Researcher: The target is a bacterial amidase of the nicotinamidase family, with this sequence: MKNKLIIVIDMLNGFAKFGPLASENVNKIIPGIYKKLSRGDDVIFIADAHSEEDLEMQIYPLHCAINSQEAEIVEELQEFVNSDNLYYKNTTNAFWELLQKRDSKNNSHIFEKYDQFELMGCCTDICVLQLALSMRTYFNKISMNKDIVVDSSLVATFDSPNHNAKEFHDFALKVMQQAGIKII

The starting design is a 93-residue minibinder: GEEELFREFQSQEPNLKPQNREFFREIAREAREIFRRVGEGRATIEEAREVFFELRQAAYAYFGQFGPEHRADEKFILKFIRLGQRVVKRRFQ

The predicted pose of the binder on its target:
Amino acid sequence: MKNKLIIVIDMLNGFAKFGPLASENVNKIIPGIYKKLSRGDDVIFIADAHSEEDLEMQIYPLHCAINSQEAEIVEELQEFVNSDNLYYKNTTNAFWELLQKRDSKNNSHIFEKYDQFELMGCCTDICVLQLALSMRTYFNKISMNKDIVVDSSLVATFDSPNHNAKEFHDFALKVMQQAGIKII
Amino acid sequence: GEEELFREFQSQEPNLKPQNREFFREIAREAREIFRRVGEGRATIEEAREVFFELRQAAYAYFGQFGPEHRADEKFILKFIRLGQRVVKRRFQ
Repeated sequence: MKNKLIIVIDMLNGFAKFGPLASENVNKIIPGIYKKLSRGDDVIFIADAHSEEDLEMQIYPLHCAINSQEAEIVEELQEFVNSDNLYYKNTTNAFWELLQKRDSKNNSHIFEKYDQFELMGCCTDICVLQLALSMRTYFNKISMNKDIVVDSSLVATFDSPNHNAKEFHDFALKVMQQAGIKII
Repeated sequence: GEEELFREFQSQEPNLKPQNREFFREIAREAREIFRRVGEGRATIEEAREVFFELRQAAYAYFGQFGPEHRADEKFILKFIRLGQRVVKRRFQ
């Protein structure tokens, strides 16, 4: 049996409930994520945490500001969060933060401890895609035969006038699959 | 309600490690105070949400300095905070 880590990406109030980037599409995947986490696999949570000075705020409205309610993990999933499994990022790609994390007790890296990584959350074509591709290429570069899995029903992205959610979601899944990520 | 929440959790306080009991008492004191202020009309629902947000951040910071042997106590205290926040929502919707 493979050791599995679930990585929940940006399931925050600012993406699921309220705020300038909130989407009902993201809110709708919460029950499925809850069910998956209830199986008891190890889990970490990735949370956007921005300041007004972040360079990304030149192309996105301020969202999930540090210490705001938008930056909180959605209430439905908070029971799975603790002081050891919550990681912050101030870019769309959590790879940089995760790459530098080592378990302080045994100095092992989170990427070394597990055989399979299941990514879920939002947004399919942005934070999920970027982390998935970065992890895939990193594992390839260092010859780590690790599985990366995405359940298409547990990722979502938003609709806007210049961003069709279904189109971008489906394309991002195809990109991940082409790169060697297992889409289920 | 809030009385049931405090009774349930305070009855289990002896199960916490001694050093974590003092932290729990501080959390419970702040929660009881904000419940009182909202009930008296001296605080808003938003102010109560801010208090519970701050309590959760304090719990993360407090337990982040310890190892897994404190995980059960952490889960207990985080559950208290989560349920307390839920009580605020129901009472003052």

Where do they meet?

Modeller: All structures and binding outcomes here are computed predictions, not measurements. The target site spans loop residues N67, S68, E72 and V81 to D84, helical residues Q69, E75, Q78 and E79, and strand residues L86 and Y88. It is largely polar and acidic, with a hydrophobic patch at V81 and L86. The binder faces it with helices 3 and 4. Each mutant is compared with the parent, meaning the best design so far.

Researcher: What does Y to V at position 60, in binder helix 3, do?

Modeller: Predicted affinity decreases sharply. Y60 rests against target V81, N82, S83 and L86, whereas the valine mutant cannot be placed reliably on the target. A short, branched side chain probably cannot span that patch. Y60 stays.

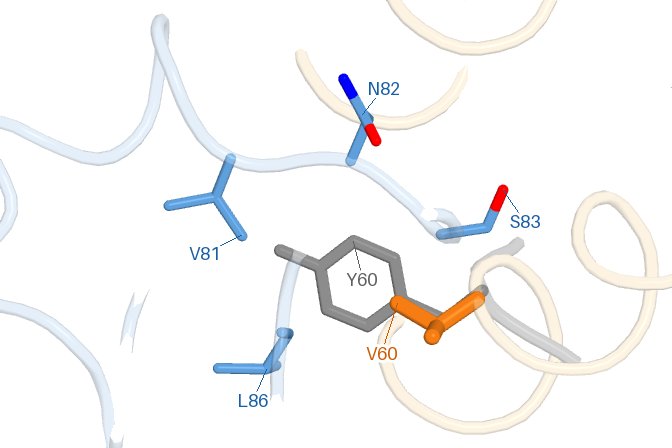
Y to V at position 60 beside target V81, N82, S83 and L86, with the old side chain gray, the new one orange and target residues blue. Dashes in these pictures mark polar contacts in a single prediction; the description keeps to bonds found in a majority of the models.

Researcher: And F to H at position 53, in the same helix?

Modeller: This mutant is predicted to bind better and becomes the parent. F53 lies against target N67 and E72. Histidine keeps that contact, extends it to S68 and Q69, and hydrogen bonds to E72 and the N67 backbone. A ring with polar nitrogens seems to suit these polar surroundings.

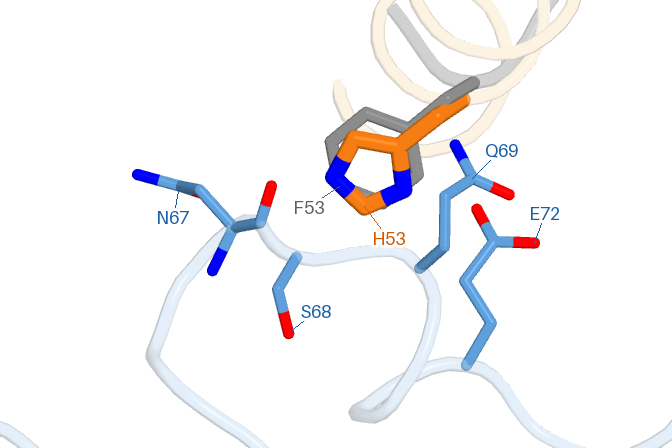
F to H at position 53, with target N67, S68, Q69 and E72.

Researcher: What about E to V at position 74, in helix 4?

Modeller: It is predicted to be strongly deleterious, so E74 is retained. The glutamate sits against target N82 and S83 and hydrogen bonds to the side chain and backbone of S83. With valine, no dependable bound arrangement emerges, plausibly because its side chain cannot accept those bonds.

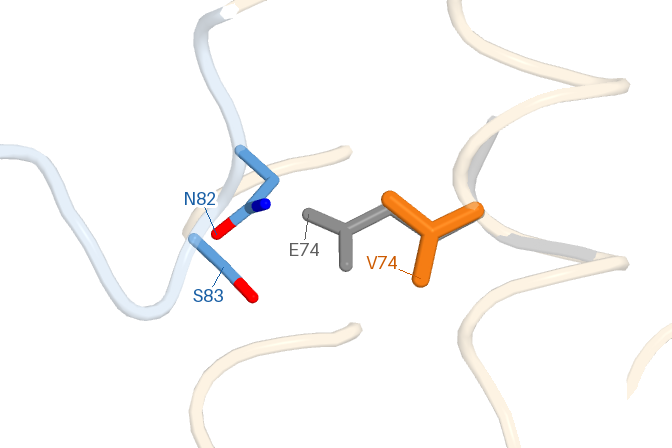
E to V at position 74, laid onto the parent's pose, with target N82 and S83.

Researcher: How does E to Q at position 50, in helix 3, fare?

Modeller: Predicted affinity increases, and Q50 is carried forward. E50 only grazes target Q69, while glutamine hydrogen bonds to Q69 and the N67 backbone. Its amide can donate hydrogen bonds, which may be the advantage, and it removes a negative charge near an acidic surface. Binder H53 gives up its own bond to the N67 backbone, while binder R71 and R86 gain packing against target D84 and E75, respectively.

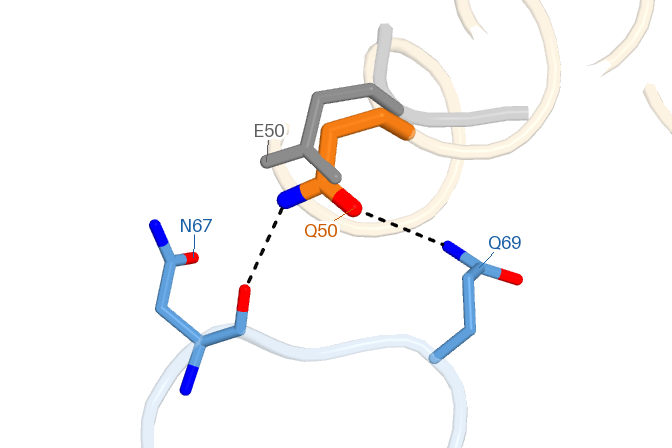
E to Q at position 50, with target N67 and Q69.

Researcher: Suppose R to K at position 49, in helix 3, comes with Q to K at position 85, in helix 4.

Modeller: The pair is predicted to be beneficial, and both lysines enter the parent. Position 49 makes a backbone hydrogen bond to target Q69 with either residue. Q85 merely brushes Q69, but K85 hydrogen bonds to it and forms a salt bridge with target E72. Binder R86 loses its packing against target E75. The new charge pair is an appealing explanation, though this mutant cannot separate the replacements.

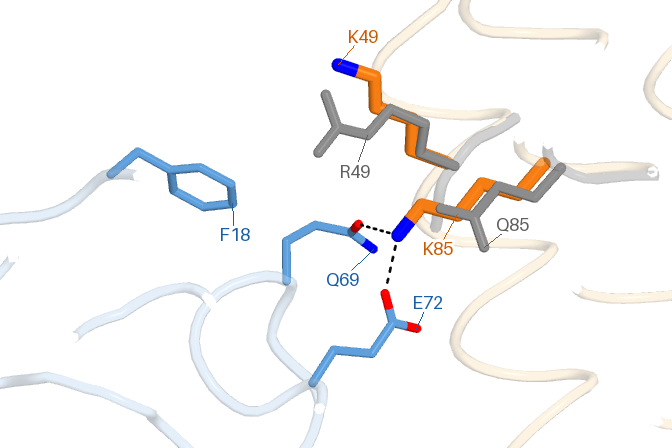
Q to K at position 85 and R to K at position 49, with target F18, Q69 and E72.

Researcher: What happens with H to Y at position 53?

Modeller: The mutant is predicted to bind worse, and H53 stays. Tyrosine still lies against target N67 and E72 and adds hydrogen bonds to the side chain and backbone of N67. However, the hydrogen bond to E72 goes, as does the one from binder Q50 to target Q69. The longer side chain may gain its bonds at the expense of a more useful network.

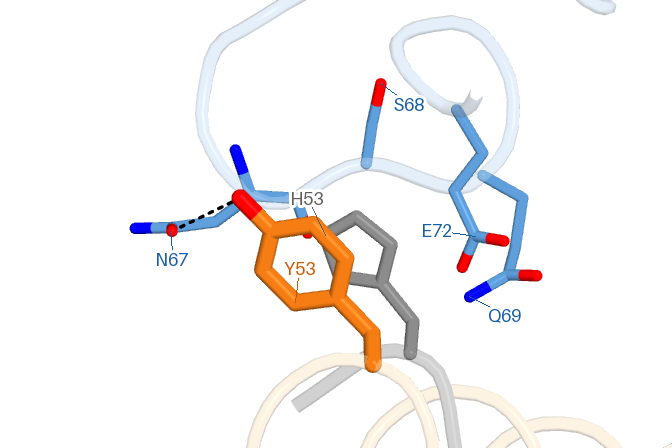
H to Y at position 53, with target N67, S68, Q69 and E72.

Researcher: And H to F at position 53, the starting residue?

Modeller: Predicted affinity decreases greatly, so the parent stands. Phenylalanine contacts target N67, S68 and E72, but its ring cannot make histidine's hydrogen bond to E72, and binder Q50 again loses its bond to target Q69. Unlike tyrosine, it offers no polar bonds in return, which may explain the larger penalty.

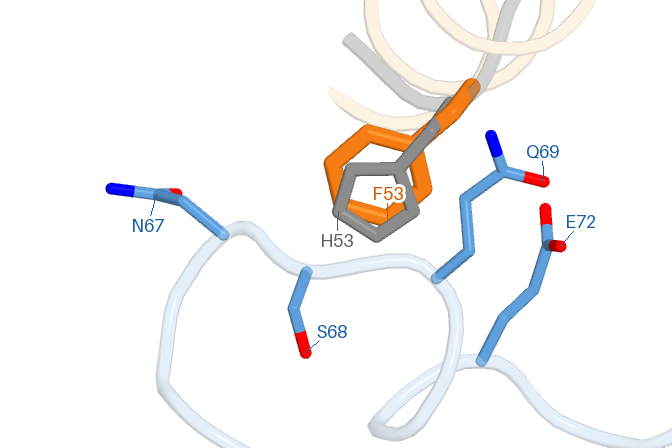
H to F at position 53, with target N67, S68, Q69 and E72.

Researcher: What does Q to E at position 50 do in this parent?

Modeller: It is predicted to bind much worse, and Q50 is kept. Glutamine's hydrogen bonds to target Q69 and the N67 backbone give way to a glancing contact with Q69. Binder H53 regains its bond to that backbone, apparently without making up the loss. Since the two side chains are nearly the same shape, charge and hydrogen bond donation are the likely causes.

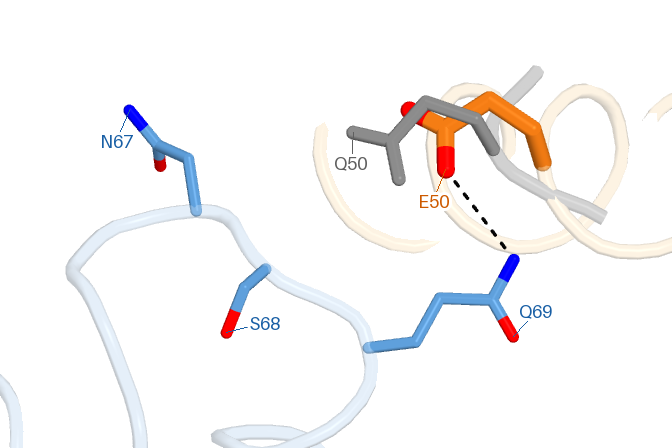
Q to E at position 50, with target N67, S68 and Q69.

Researcher: How about R to H at position 56, in helix 3?

Modeller: That replacement is predicted to be deleterious and is dropped. R56 forms a salt bridge with target E72 and a hydrogen bond to Q78. Histidine, shorter and mostly uncharged, hardly reaches Q78. Binder Y60 also loses contact with target S83, and binder K85 its bond to target Q69. Reach and positive charge both seem useful here.

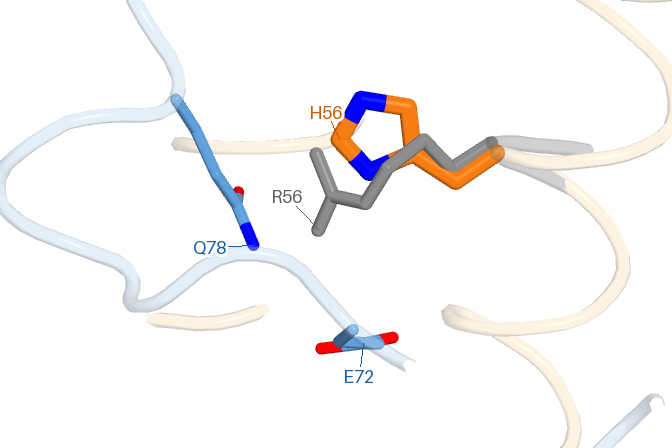
R to H at position 56, with target E72 and Q78.

Researcher: Take Y to M at position 60 together with R to S at binder position 82, in helix 4.

Modeller: There is a large decrease in predicted affinity, and neither is adopted. Methionine keeps tyrosine's contacts with target N82, S83 and L86 but misses V81. Binder R82 lies along target Q78 and E79, whereas serine only hydrogen bonds to Q78. Poorer coverage of the hydrophobic patch, loss of a long cation beside E79, or both could be responsible.

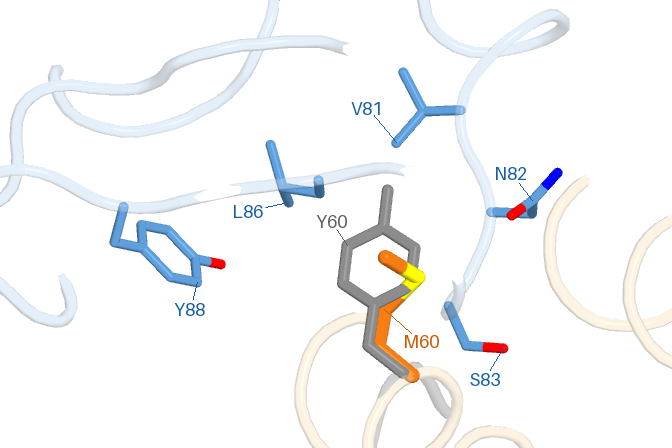
Y to M at position 60, with target V81, N82, S83, L86 and Y88.

Researcher: What follows from E to K at position 74?

Modeller: This mutant is predicted to bind far worse, so E74 remains. Glutamate touches target N82 and hydrogen bonds to S83, but the lysine mutant has no trustworthy placement from which to read contacts. Like valine, lysine lacks a side-chain acceptor, which suggests that the loop needs more than a long, charged residue.

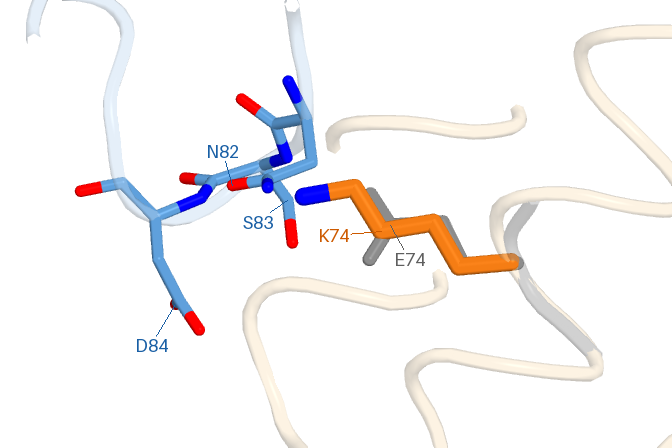
E to K at position 74, laid onto the parent's pose, with target N82, S83 and D84.

Researcher: And G to A at binder position 84, in helix 4?

Modeller: It is predicted to be neutral, and the parent keeps G84. Neither residue makes lasting contact with the target. Alanine generally favors a helix more than glycine does, but that brings no evident gain here.

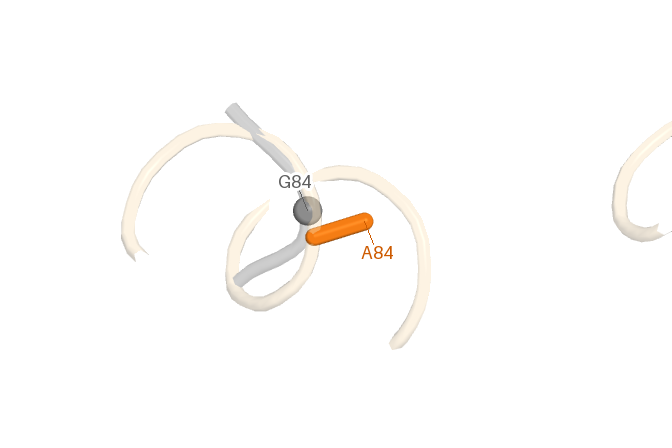
G to A at position 84, with no target residue near enough to draw.

Researcher: What about Q to N at position 50 with E to H at position 54, both in helix 3?

Modeller: Predicted affinity decreases, so both are set aside. Asparagine preserves the hydrogen bond to target Q69 but loses the one to the N67 backbone, perhaps because it is a carbon shorter. E54 hydrogen bonds to N67, which histidine only skims. Each replacement gives up a bond to the same target residue, and their shares cannot be separated.

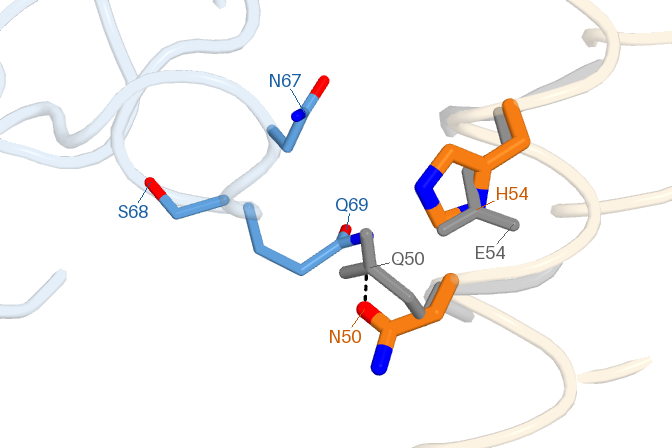
Q to N at position 50 and E to H at position 54, with target N67, S68 and Q69.

Researcher: How does L to I at binder position 78, in helix 4, turn out?

Modeller: It is predicted to be highly deleterious, and L78 stays. Leucine has only marginal contact with target V81 and N82, isoleucine has no persistent contact, and binder R82 gains packing against target E75. These small changes do not explain so large an effect. Branching close to the backbone might disturb the helix, but that is conjecture.

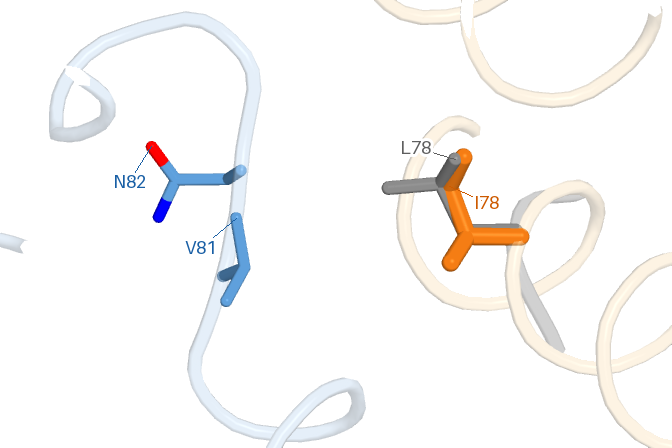
L to I at position 78, with target V81 and N82.

Researcher: What does K to R at position 49 do on its own?

Modeller: The mutant is predicted to bind worse, so K49 is kept and earns some credit independently of K85. The backbone hydrogen bond to target Q69 is unchanged. Farther away, binder K89 loses its salt bridge with target E75, while binder R86 gains packing there. The effect may be indirect, since the local contact does not account for it.

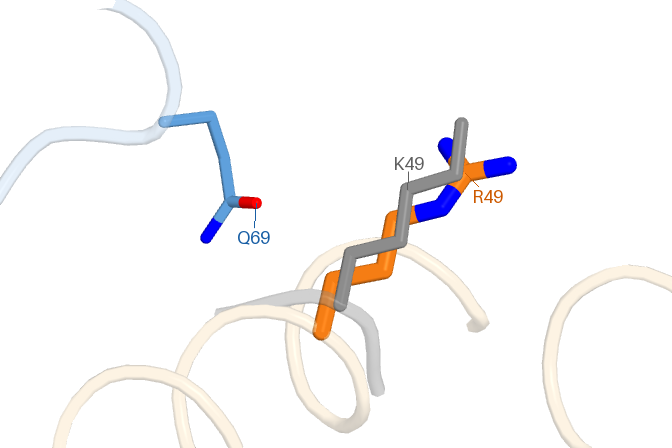
K to R at position 49, with target Q69.

Researcher: And E to I at position 13, in helix 1?

Modeller: Predicted affinity is essentially unchanged, and E13 remains. Neither side chain engages the target consistently, which probably explains why exchanging a charge for a hydrophobic group matters so little.

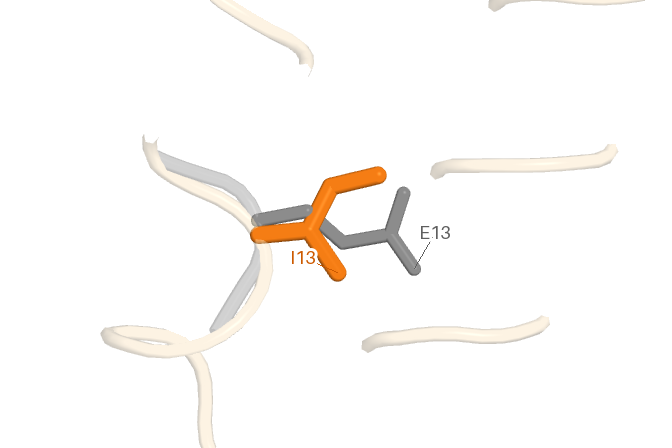
E to I at position 13, with no target residue near enough to draw.

Researcher: Suppose Q to L at position 10, in helix 1, accompanies H to F at position 53.

Modeller: That mutant is predicted to bind much worse, and neither replacement is kept. Position 10 has no stable target contact either way. F53 still rests against target N67 and E72, but the hydrogen bond to E72 disappears, along with binder Q50's bond to target Q69. Phenylalanine alone carries a large penalty, so it is the likely cause.

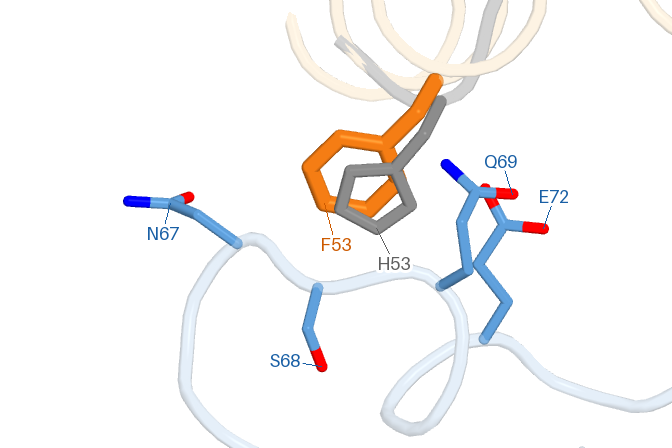
H to F at position 53, with target N67, S68, Q69 and E72.

Researcher: What about H to N at position 53?

Modeller: Predicted affinity decreases steeply, leaving H53 in place. Asparagine touches target E72 but loses the hydrogen bond to it and the packing against N67. Binder K49 also loses its backbone bond to target Q69, and binder K85 its salt bridge with E72. Alongside phenylalanine and tyrosine, this suggests that the position needs both a compact ring and a suitably placed polar atom.

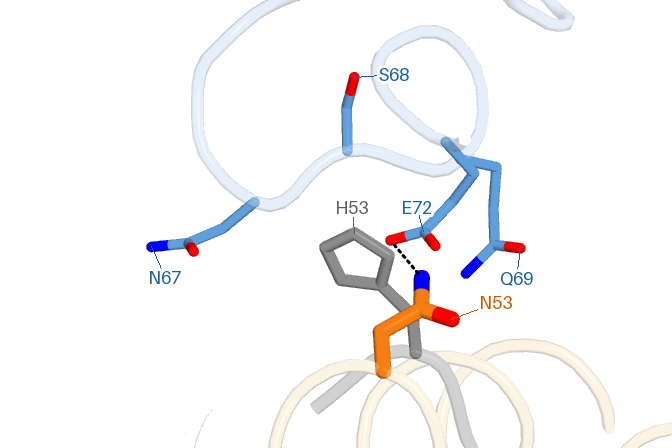
H to N at position 53, with target N67, S68, Q69 and E72.

Researcher: Which design is best overall?

Modeller: The one carrying R to K at position 49, E to Q at position 50, F to H at position 53 and Q to K at position 85. It is predicted to bind far better than the start, with a confidently modelled interface. Its sequence is: GEEELFREFQSQEPNLKPQNREFFREIAREAREIFRRVGEGRATIEEAKQVFHELRQAAYAYFGQFGPEHRADEKFILKFIRLGKRVVKRRFQ

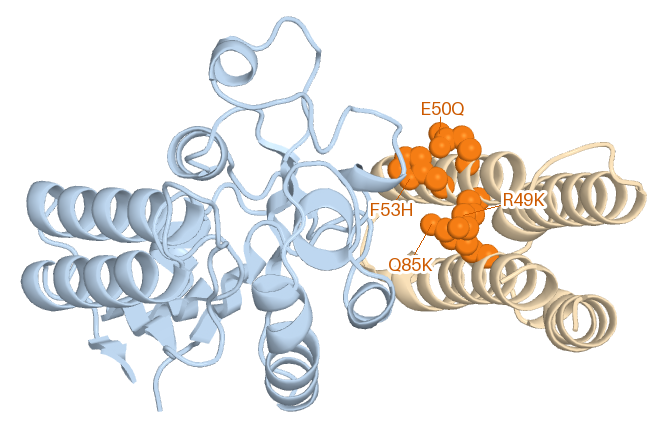
The whole final complex, with the target pale blue, the binder pale orange and side chains that differ from the start as orange spheres.

Researcher: So what does this target want from a binder?

Modeller: Around target N67, Q69 and E72, the predictions favor a closely fitted polar network from binder helix 3: histidine at 53, a full-length neutral amide at 50, and lysine over arginine at 49. They also favor long cations facing the target's acids, with binder R56 and K85 at E72. Binder R86 and K89 pair with target E75, and binder R71 with target D84, though no replacement tests those three positions. At the target loop from V81 to D84, the preference is for binder Y60 covering V81 and nearby L86, E74 accepting hydrogen bonds from S83, and leucine at 78.

The predictions argue against phenylalanine, tyrosine or asparagine at 53, glutamate at 50, histidine at 56, valine at 60, isoleucine at 78, and valine or lysine at 74. The replacements at binder positions 13 and 84, which lack lasting target contacts, offer no predicted gain.